Client: A glutamine on one helix of this bacterial RidA family protein sits where two VH loops of my antibody Fv meet. The target sequence is: MPASPFPHIYNTDQAPKAIGPYSQAAAAGDLLFISGQLPIDPQTGEFASGGIEERSRQCLNNVTAIAQAAETDLSRAVKVNIYLTDMGNFERVNRVYAEYFAGEPPARLAIQVAGLPKNADIEIEAVISL

The starting Fv is: VH: EVQLVESGGGLVQPGGSLRLSCAASGFKIPLDRMHWVRQAPGKGLEWVASIYALIKKTYYADSVKGRFTISADTSKNTAYLQMNSLRAEDTAVYYCARKEVGSRSRAFAYWGQGTLVTVSS VL: DIQMTQSPSSLSASVGDRVTITCRASQSIYNELAWYQQKPGKAPKLLIYSATSLQSGVPSRFSGSRSGTDFTLTISSLQPEDFATYYCQQSLSLPYTFGQGTKVEIK

Modelled complex:
Amino acid sequence: MPASPFPHIYNTDQAPKAIGPYSQAAAAGDLLFISGQLPIDPQTGEFASGGIEERSRQCLNNVTAIAQAAETDLSRAVKVNIYLTDMGNFERVNRVYAEYFAGEPPARLAIQVAGLPKNADIEIEAVISL
Amino acid sequence: EVQLVESGGGLVQPGGSLRLSCAASGFKIPLDRMHWVRQAPGKGLEWVASIYALIKKTYYADSVKGRFTISADTSKNTAYLQMNSLRAEDTAVYYCARKEVGSRSRAFAYWGQGTLVTVSS
Amino acid sequence: DIQMTQSPSSLSASVGDRVTITCRASQSIYNELAWYQQKPGKAPKLLIYSATSLQSGVPSRFSGSRSGTDFTLTISSLQPEDFATYYCQQSLSLPYTFGQGTKVEIK
């Protein structure tokens, strides 16, 4: 008997393209798993300029674009992980984050890490209900 | 306060064109999907088109595919419905609608007051 | 496409009556069902979302319930301002589809 279909893979050119052995997102059952988003503007390929607020917004916009490609959005998020290289930025990041999660927010992790790809100062990943 | 205001309806002959606008305030269009729903006189509600403005992904009812184009201008916080090759059966009040801000439900919490399109010879 | 079959198409009732309107989905839509009220010349107004949840500002005499693919809107004690047409809508997937409507007339 053949196994169930392999998880659906989603992508959009409104978020940074996958440049390695990963997908922007994959769904299994009713859950969409979105790869960690760096603060890269998908149109320029560069980090969003300015401060941590602009980079946080870019990460969240990238997550949002990928979610919308799967016909869902951040209001259906169940878990969000925030990775920072400097926890001193947390309150500034949290203010931007609050703009994207009105209503009942998802479960969350926010931690300081030793480093992120491309020397980014923030990375955000999410699990979202379809 | 969230508001949706439609405009651009009117009388047009079969085969003609109209462009409807839905001006939004109290929220930003790119973070959510915008919808057009129509209601023929004395009839029920029919979903027509939707757009995710951020990724420019569009969806259409079979009855309007190829004739209608939904779009958005995020700088003006406005969605549009370009209606071409209009037919008598397109006569309806056209509403724009969207879900509640931050809600997990996709139900339409916000509606404009509608704009009437009449297609008649 | 998901078909929504709504009944009855119309009904008349007296102030104070309990009114029940039903809606059946052609396939499972889980709890992704909304109820709307529409008065003549006005846009629809959301009453119930997610099958059973009351929209903010809607009187508590309105309630929704689900049994499998069968959904019910109940008005526990009909008021004069409840004269309207009621629509169900599946909100699971595009194309979103609506029931045909139920016109409620006050005797």
């Amino acid at each position: 008997m053949p196994a169930s279909p392999f998880p659906h893979i989603y992508n959009t050119d409104q978020a940074p393209k996958a440049i390695g052995p990963y997908s922007q997102a994959a769904a299994a059952g009713d859950l969409l798993f979105i790869s960690g988003q760096l603060p890269i503007d998908p149109q320029t390929g560069e980090f969003a300029s300015g401060g941590i607020e602009e980079r946080s917004r870019q990460c969240l916009n990238n997550v949002t674009a990928i979610a919308q490609a799967a016909e869902t959005d951040l209001s259906r998020a169940v878990k969000v992980n925030i990775y920072l290289t400097d926890m001193g930025n947390f309150e500034r990041v949290n203010r931007v984050y609050a703009e994207y999660f009105a209503g009942e927010p998802p479960a969350r992790l926010a931690i300081q890490v030793a480093g992120l790809p491309k020397n980014a100062d923030i990375e955000i990943e999410a699990v979202i209900s379809l | 306060e969230v508001q949706l205001v439609e405009s651009g309806g009117g009388l047009v002959q079969p085969g003609g064109s109209l462009r409807l606008s839905c001006a939004a305030s109290g929220f930003k269009i790119p973070l959510d999907r915008m919808h057009w729903v129509r209601q023929a006189p004395g009839k029920g509600l029919e979903w027509v088109a939707s757009i995710y403005a951020l990724i420019k992904k569009t969806y259409y009812a079979d009855s309007v595919k190829g004739r209608f184009t939904i779009s958005a201008d995020t700088s003006k916080n406005t969605a549009y419905l370009q209606m071409n090759s209009l037919r008598a059966e397109d006569t309806a009040v056209y509403y724009c609608a969207r879900k509640e801000v931050g809600s997990r439900s996709r139900a339409f919490a916000y509606w404009g007051q509608g704009t009437l399109v009449t297609v008649s010879s | 496409d998901i078909q929504m079959t709504q009944s009855p198409s119309s009904l008349s009732a007296s102030v104070g009556d309990r009114v029940t309107i039903t809606c059946r989905a052609s396939q499972s839509i889980y709890n992704e069902l909304a109820w709307y009220q529409q008065k003549p010349g006005k846009a629809p107004k959301l009453l119930i979302y997610s099958a059973t949840s009351l929209q903010s500002g809607v009187p508590s005499r309105f309630s929704g319930s689900r049994s499998g693919t069968d959904f019910t809107l109940t008005i526990s004690s009909l008021q004069p301002e409840d004269f309207a047409t009621y629509y169900c809508q599946q909100s699971l997937s595009l194309p979103y589809t609506f029931g045909q409507g139920t016109k409620v007339e006050i005797k």

Consultant: Every structure and binding effect here is computed, a judgement from a modelled interface rather than a measurement. Numbering runs sequentially along each chain, with no antibody scheme. Your glutamine is target Q68.

Client: The first candidate is VH L54F. The leucine rests against target T64, A65 and Q68. Frankly, is that bad news for binding?

Consultant: Yes, predicted binding suffers badly, and no reliable pose emerges. A rigid phenyl ring is probably too bulky to sit so close to the helix. The start remains the running best.

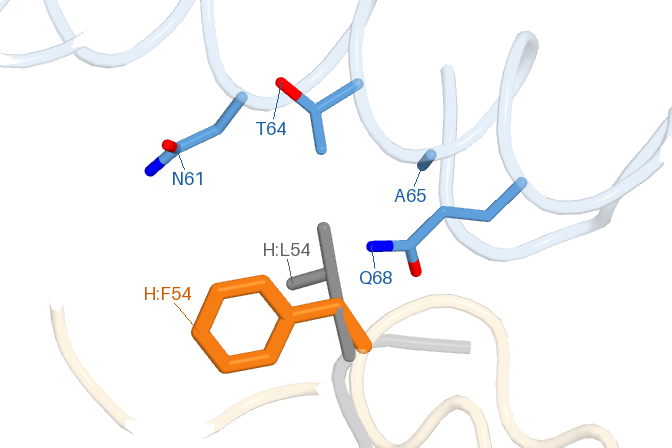
VH L54F overlaid on the earlier pose, with the old side chain gray, the new one orange and target N61, T64, A65 and Q68 blue. The close-ups each come from a single predicted structure, whose polar contacts are dashed; the discussion ignores those that don't recur across predictions.

Client: VH Y52 leans on target Q68 and E71, while VH L54 lies against that helix. Does the Y52T plus L54I variant show enhanced affinity over the running best?

Consultant: No, predicted affinity is greatly diminished, with no trustworthy placement. Losing the aromatic ring or reshaping the leucine could be responsible, but this pair cannot separate them.

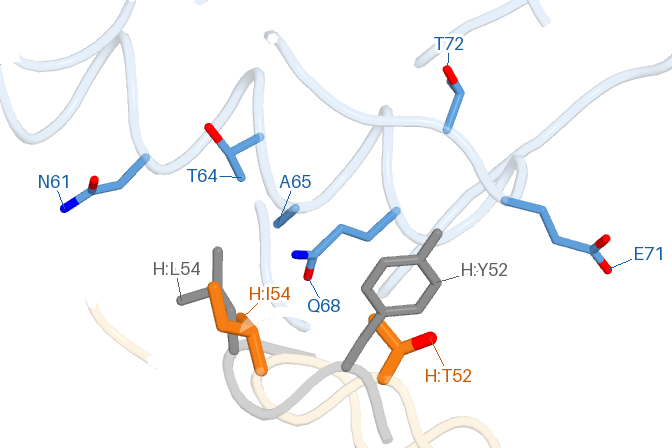
VH Y52T and L54I with target N61, T64, A65, Q68, E71 and T72.

Client: VH P30 hydrogen-bonds to target Q68 through its backbone. Does P30N bind more tightly than the running best?

Consultant: Yes, more tightly in the prediction, so it is carried forward. Asparagine keeps that backbone bond, while VH R106 stops resting on target R76. The contacts don't explain the gain. Perhaps releasing proline's constraint lets the loop settle better.

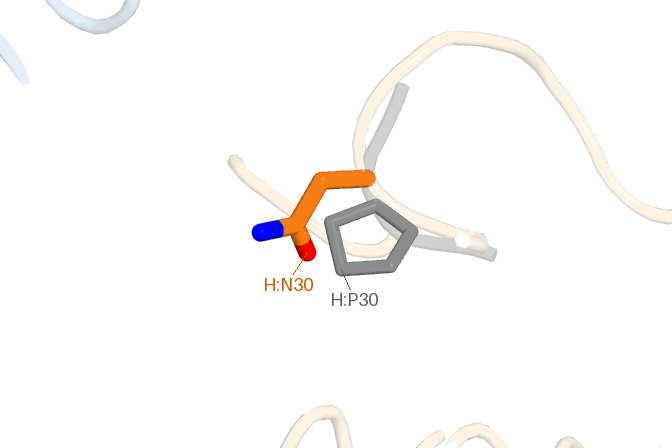
VH P30N, with no target residue near enough to draw.

Client: VH Y59 lies against target E71 and hydrogen-bonds to it. If we make Y59W, do we lose affinity?

Consultant: No, predicted affinity is kept. Tryptophan still touches target E71 but without the hydrogen bond. VH K57 also meets that glutamate, and VH R104 loses its packing against target R76. The hydroxyl seems dispensable, but with no gain, tyrosine stays.

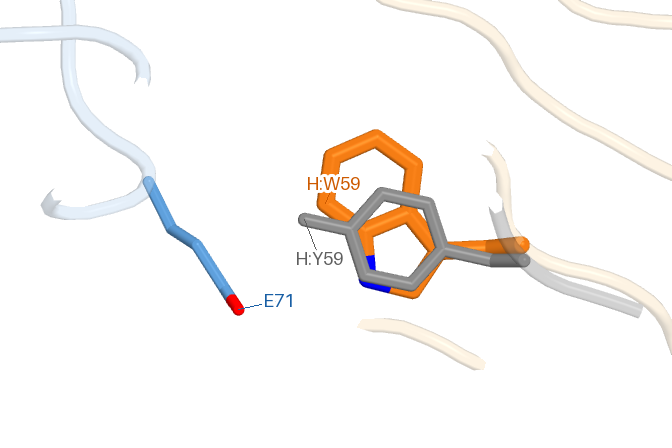
VH Y59W beside target E71.

Client: VH R104 presses against target R76 and bonds to it through its own backbone. Characterise the binding outcome of R104K.

Consultant: Essentially unchanged binding, as modelled. Lysine loses the packing but keeps the backbone bond, which presumably needs no particular side chain. The running best keeps arginine.

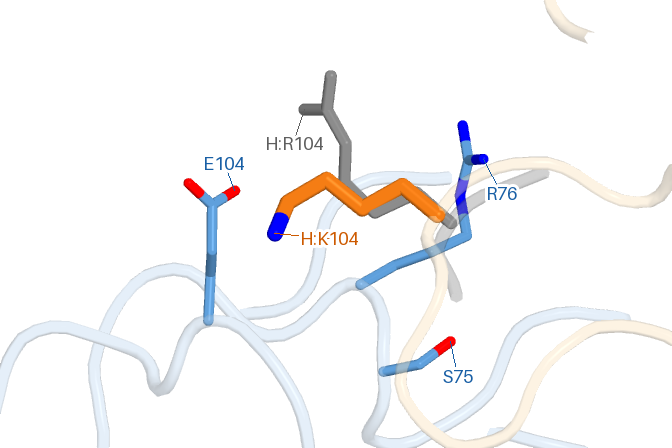
VH R104K with target S75, R76 and E104.

Client: Now take VH L54I alone, at the leucine touching target T64, A65 and Q68. Straight answer, is it bad news?

Consultant: Yes, computed binding suffers severely, leaving no dependable pose, so leucine stays. Isoleucine is the same size but branches nearer the backbone, which suggests that this spot is sensitive to shape as well as hydrophobicity.

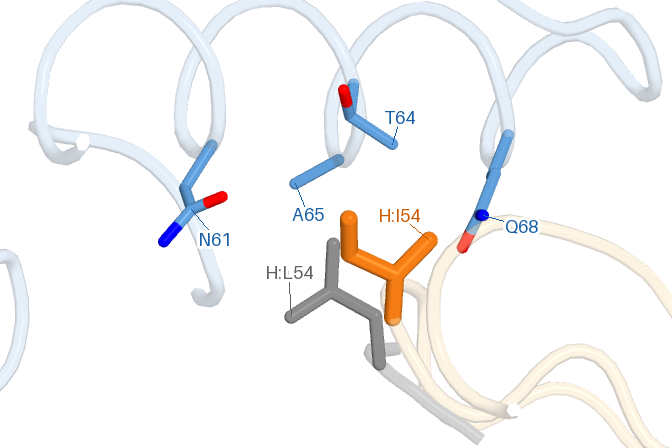
VH L54I overlaid on the earlier pose, with target N61, T64, A65 and Q68.

Client: VH Y52H replaces the ring lying on target Q68 and E71. Is affinity enhanced over the running best?

Consultant: No, it is predicted to be sharply diminished, and the Fv has no convincing placement. Histidine's smaller, more polar ring probably cannot supply the same packing surface. Tyrosine stays.

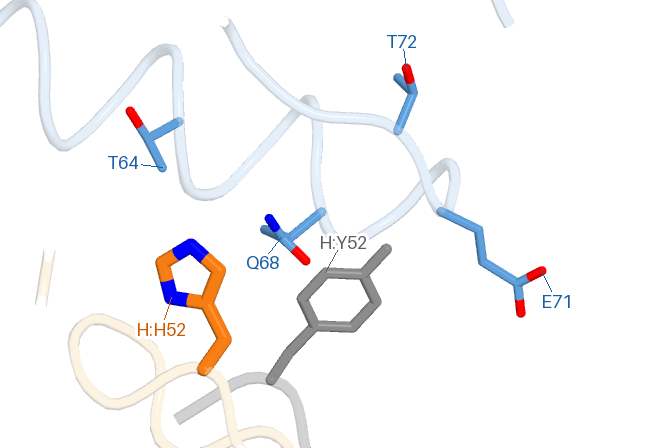
VH Y52H with target T64, Q68, E71 and T72.

Client: VH N30 holds target Q68 by that backbone bond. Does the N30K candidate bind more tightly?

Consultant: No, about as tightly, according to the prediction. Lysine retains the bond and adds another to target N61. An exposed hydrogen bond competes with water, which may be why it brings no clear benefit. Asparagine remains.

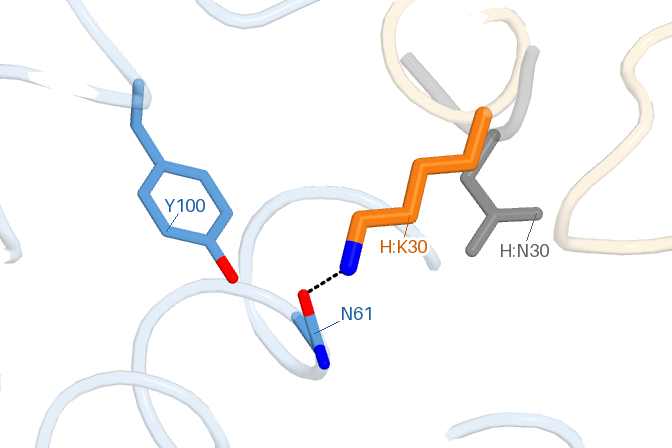
VH N30K with target N61 and Y100.

Client: VH I29 has no consistent target contact. VH R106 bonds to the backbone of target E71 and sits near target R76, another positive charge. If we make I29F and R106W together, do we lose affinity?

Consultant: No, we gain predicted affinity, and both swaps join the running best. Tryptophan lies against target T72, D73 and R76 and hydrogen-bonds to D73 and S75, while phenylalanine makes no lasting contact.

Elsewhere, VH K28 gains packing and a salt bridge with target E99, and VH Y52 bonds to the backbone of target T72. VH Y59 loses its bond to target E71, as do VH K99 and S103 to target S75. Replacing charge repulsion with a broad ring plausibly helps, but neither swap is isolated, so the credit belongs to the pair.

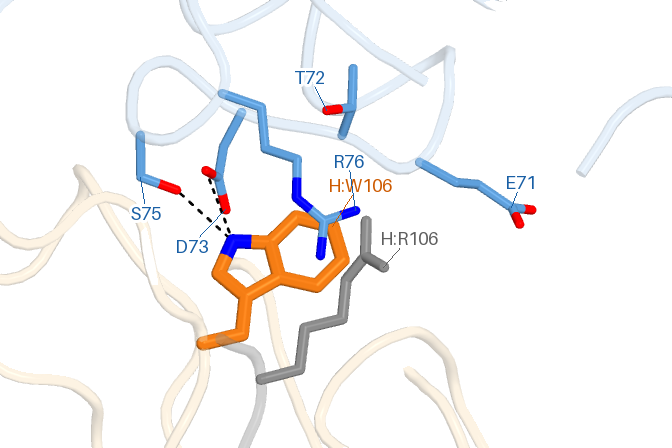
VH R106W with target E71, T72, D73, S75 and R76.

Client: Characterise the outcome of VH W106H, replacing that tryptophan against target T72, D73, S75 and R76.

Consultant: Impaired binding is predicted, so tryptophan stays. Histidine only grazes target D73. The three bonds just lost return, but VH Y52 lets go of target D73, and VH G102 loses a backbone bond with target E104. The smaller ring apparently cannot span this patch.

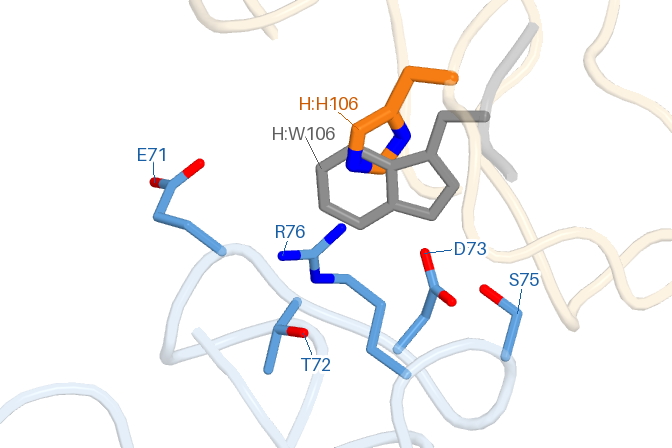
VH W106H with target E71, T72, D73, S75 and R76.

Client: VH Y52 now touches target Q68 and D73, bonding to D73 and the T72 backbone. VH Y59 rests on target E71. Honestly, is Y52F with Y59F bad news?

Consultant: No, it's neutral news for predicted binding. VH F52 loses those bonds but lies on target Q68 and E71, and VH F59 keeps its contact. VH R33 and K57 gain bonds to the backbones of target E71 and A69, respectively. The rings seem to matter more than the hydroxyls, though the new bonds may compensate. Both tyrosines stay.

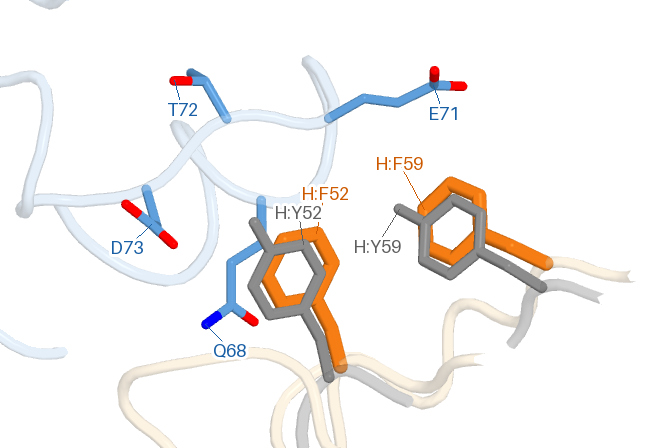
VH Y52F and Y59F with target Q68, E71, T72 and D73.

Client: VH L54 sits against target T64 and A65, and the backbone of VL L92 bonds to target R76. Does VH L54Y with VL L92Y enhance affinity?

Consultant: No, expected affinity is much diminished, with no credible pose, and neither swap is kept. Crowding at VH 54 would fit the earlier phenylalanine result, although the VL swap may contribute.

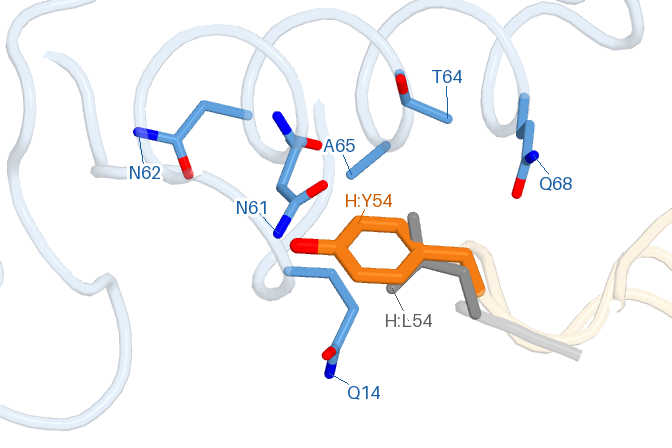
VH L54Y overlaid on the earlier pose, with target Q14, N61, N62, T64, A65 and Q68.

Client: VH N30 contacts target Q68 only through its backbone. Does N30G bind more tightly than the running best?

Consultant: No, far less tightly in the prediction, and no reliable arrangement appears. Glycine could make the same bond, so contacts alone don't explain this. It may leave the loop too floppy, where proline is too restrictive and asparagine or lysine falls between. Asparagine stays.

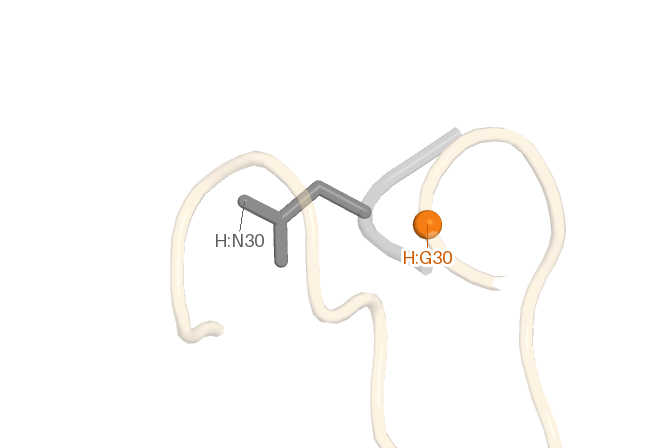
VH N30G, with no target residue within drawing distance.

Client: VH L31 nestles against target Y100. If we make L31K, do we lose affinity?

Consultant: Yes, modelled affinity falls steeply, without a dependable pose. Leucine offers the aromatic ring a nonpolar partner, whereas lysine probably puts a charge where it must shed water. The swap is dropped.

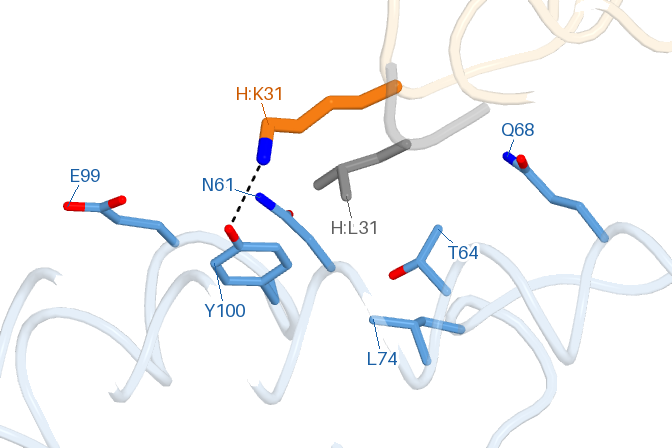
VH L31K with target N61, T64, Q68, L74, E99 and Y100.

Client: Back to VH W106, covering target T72, D73 and R76 and bonding to D73 and S75. How would you characterise W106E?

Consultant: Heavily impaired binding, as computed, with no trustworthy placement. Glutamate might seem a partner for target R76, but it removes the ring and probably repels target D73. Tryptophan remains.

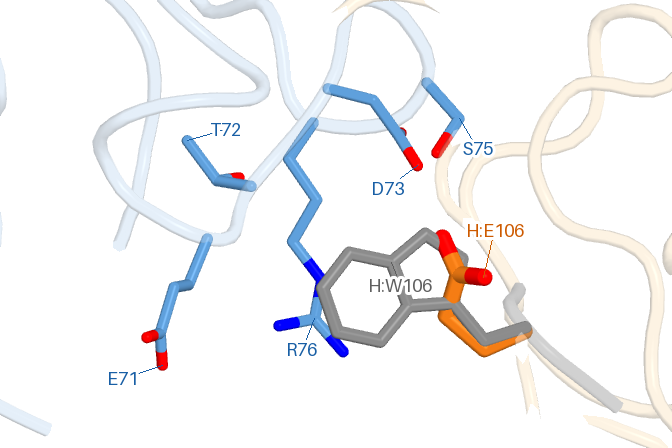
VH W106E overlaid on the earlier pose, with target E71, T72, D73, S75 and R76.

Client: VL Y30 only brushes target D30. Plainly, is VL Y30K bad news for binding?

Consultant: No, good news: predicted binding rises, and this becomes the running best. Lysine forms a salt bridge with target D30, and VH R104 gains a backbone bond to target R76. Turning a marginal contact into a charge pair is the likely benefit.

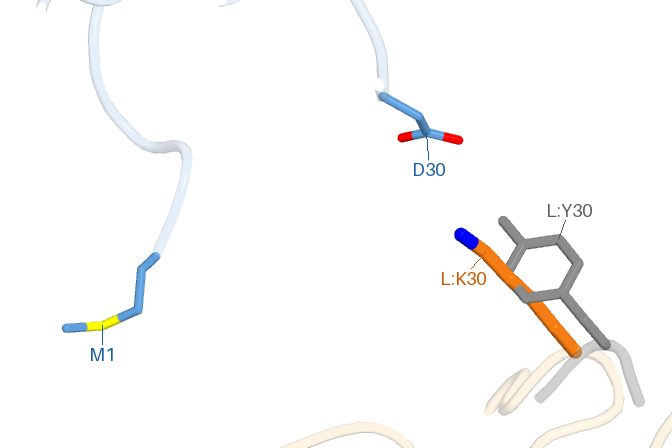
VL Y30K with target M1 and D30.

Client: VH G102 bonds backbone to backbone with target E104. VH R104 rests on that glutamate, uses its backbone to bond to target R76 and E104, and also bonds to the backbones of target A77 and P105. Does G102S with R104K show enhanced affinity?

Consultant: No, predicted affinity is diminished, so neither is kept. Serine touches target A102 but loses glycine's backbone bond. Lysine retains contacts with target R76, A77 and E104 but loses P105. The earlier neutral R104K casts suspicion on serine, yet arginine is more engaged here, so either swap could be responsible.

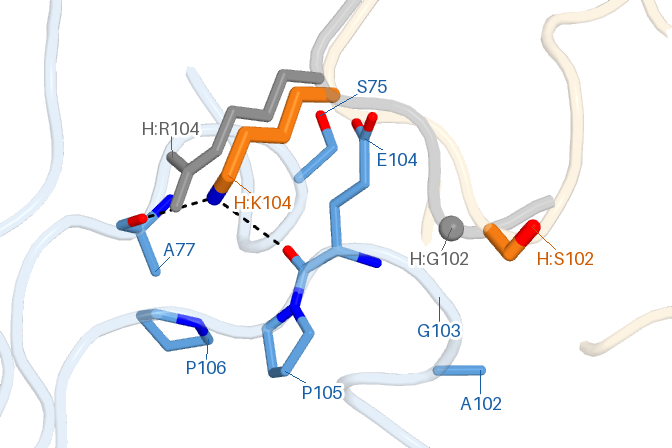
VH G102S and R104K with target S75, A77, A102, G103, E104, P105 and P106.

Client: Which design comes out best overall?

Consultant: The one carrying VH I29F, P30N and R106W with VL Y30K. It is predicted to bind far better than the start, with a confidently modelled interface. Its sequence is: VH: EVQLVESGGGLVQPGGSLRLSCAASGFKFNLDRMHWVRQAPGKGLEWVASIYALIKKTYYADSVKGRFTISADTSKNTAYLQMNSLRAEDTAVYYCARKEVGSRSWAFAYWGQGTLVTVSS VL: DIQMTQSPSSLSASVGDRVTITCRASQSIKNELAWYQQKPGKAPKLLIYSATSLQSGVPSRFSGSRSGTDFTLTISSLQPEDFATYYCQQSLSLPYTFGQGTKVEIK

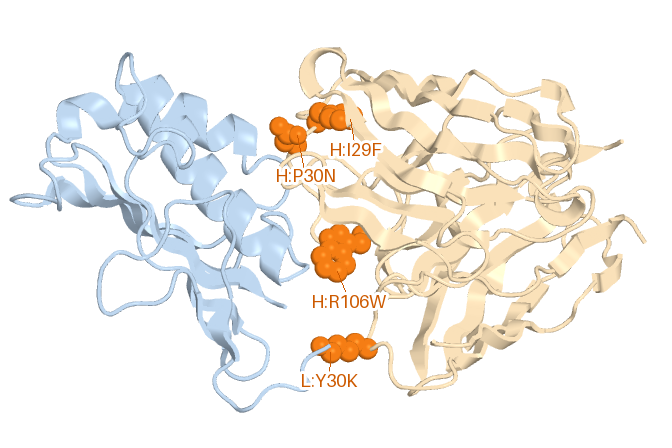
The whole final complex, with the target pale blue, the binder pale orange and side chains that differ from the start as orange spheres.

Client: So what does this target want from a binder?

Consultant: Around target Q68, the predictions favor closely fitted nonpolar side chains: leucine at VH 54 against target T64 and A65, leucine at VH 31 against target Y100, and a tyrosine or phenylalanine ring at VH 52. VH 30 contributes its backbone and accepts asparagine or lysine, while VH 59 tolerates different aromatics.

On the target loop from T72 to R76, they favor tryptophan at VH 106, which arrives together with VH F29. Keeping VH G102 and R104 preserves the backbone bonds around target E104. Complementary charges complete the site: VL K30 with target D30, VL E32 with target R76, VH K28 with target E99 and VH K57 with target E71, although only the first is probed by a swap.

The predictions argue against aromatics or isoleucine at VH 54, lysine at VH 31, glycine or proline at VH 30, histidine at VH 52, and histidine or glutamate at VH 106.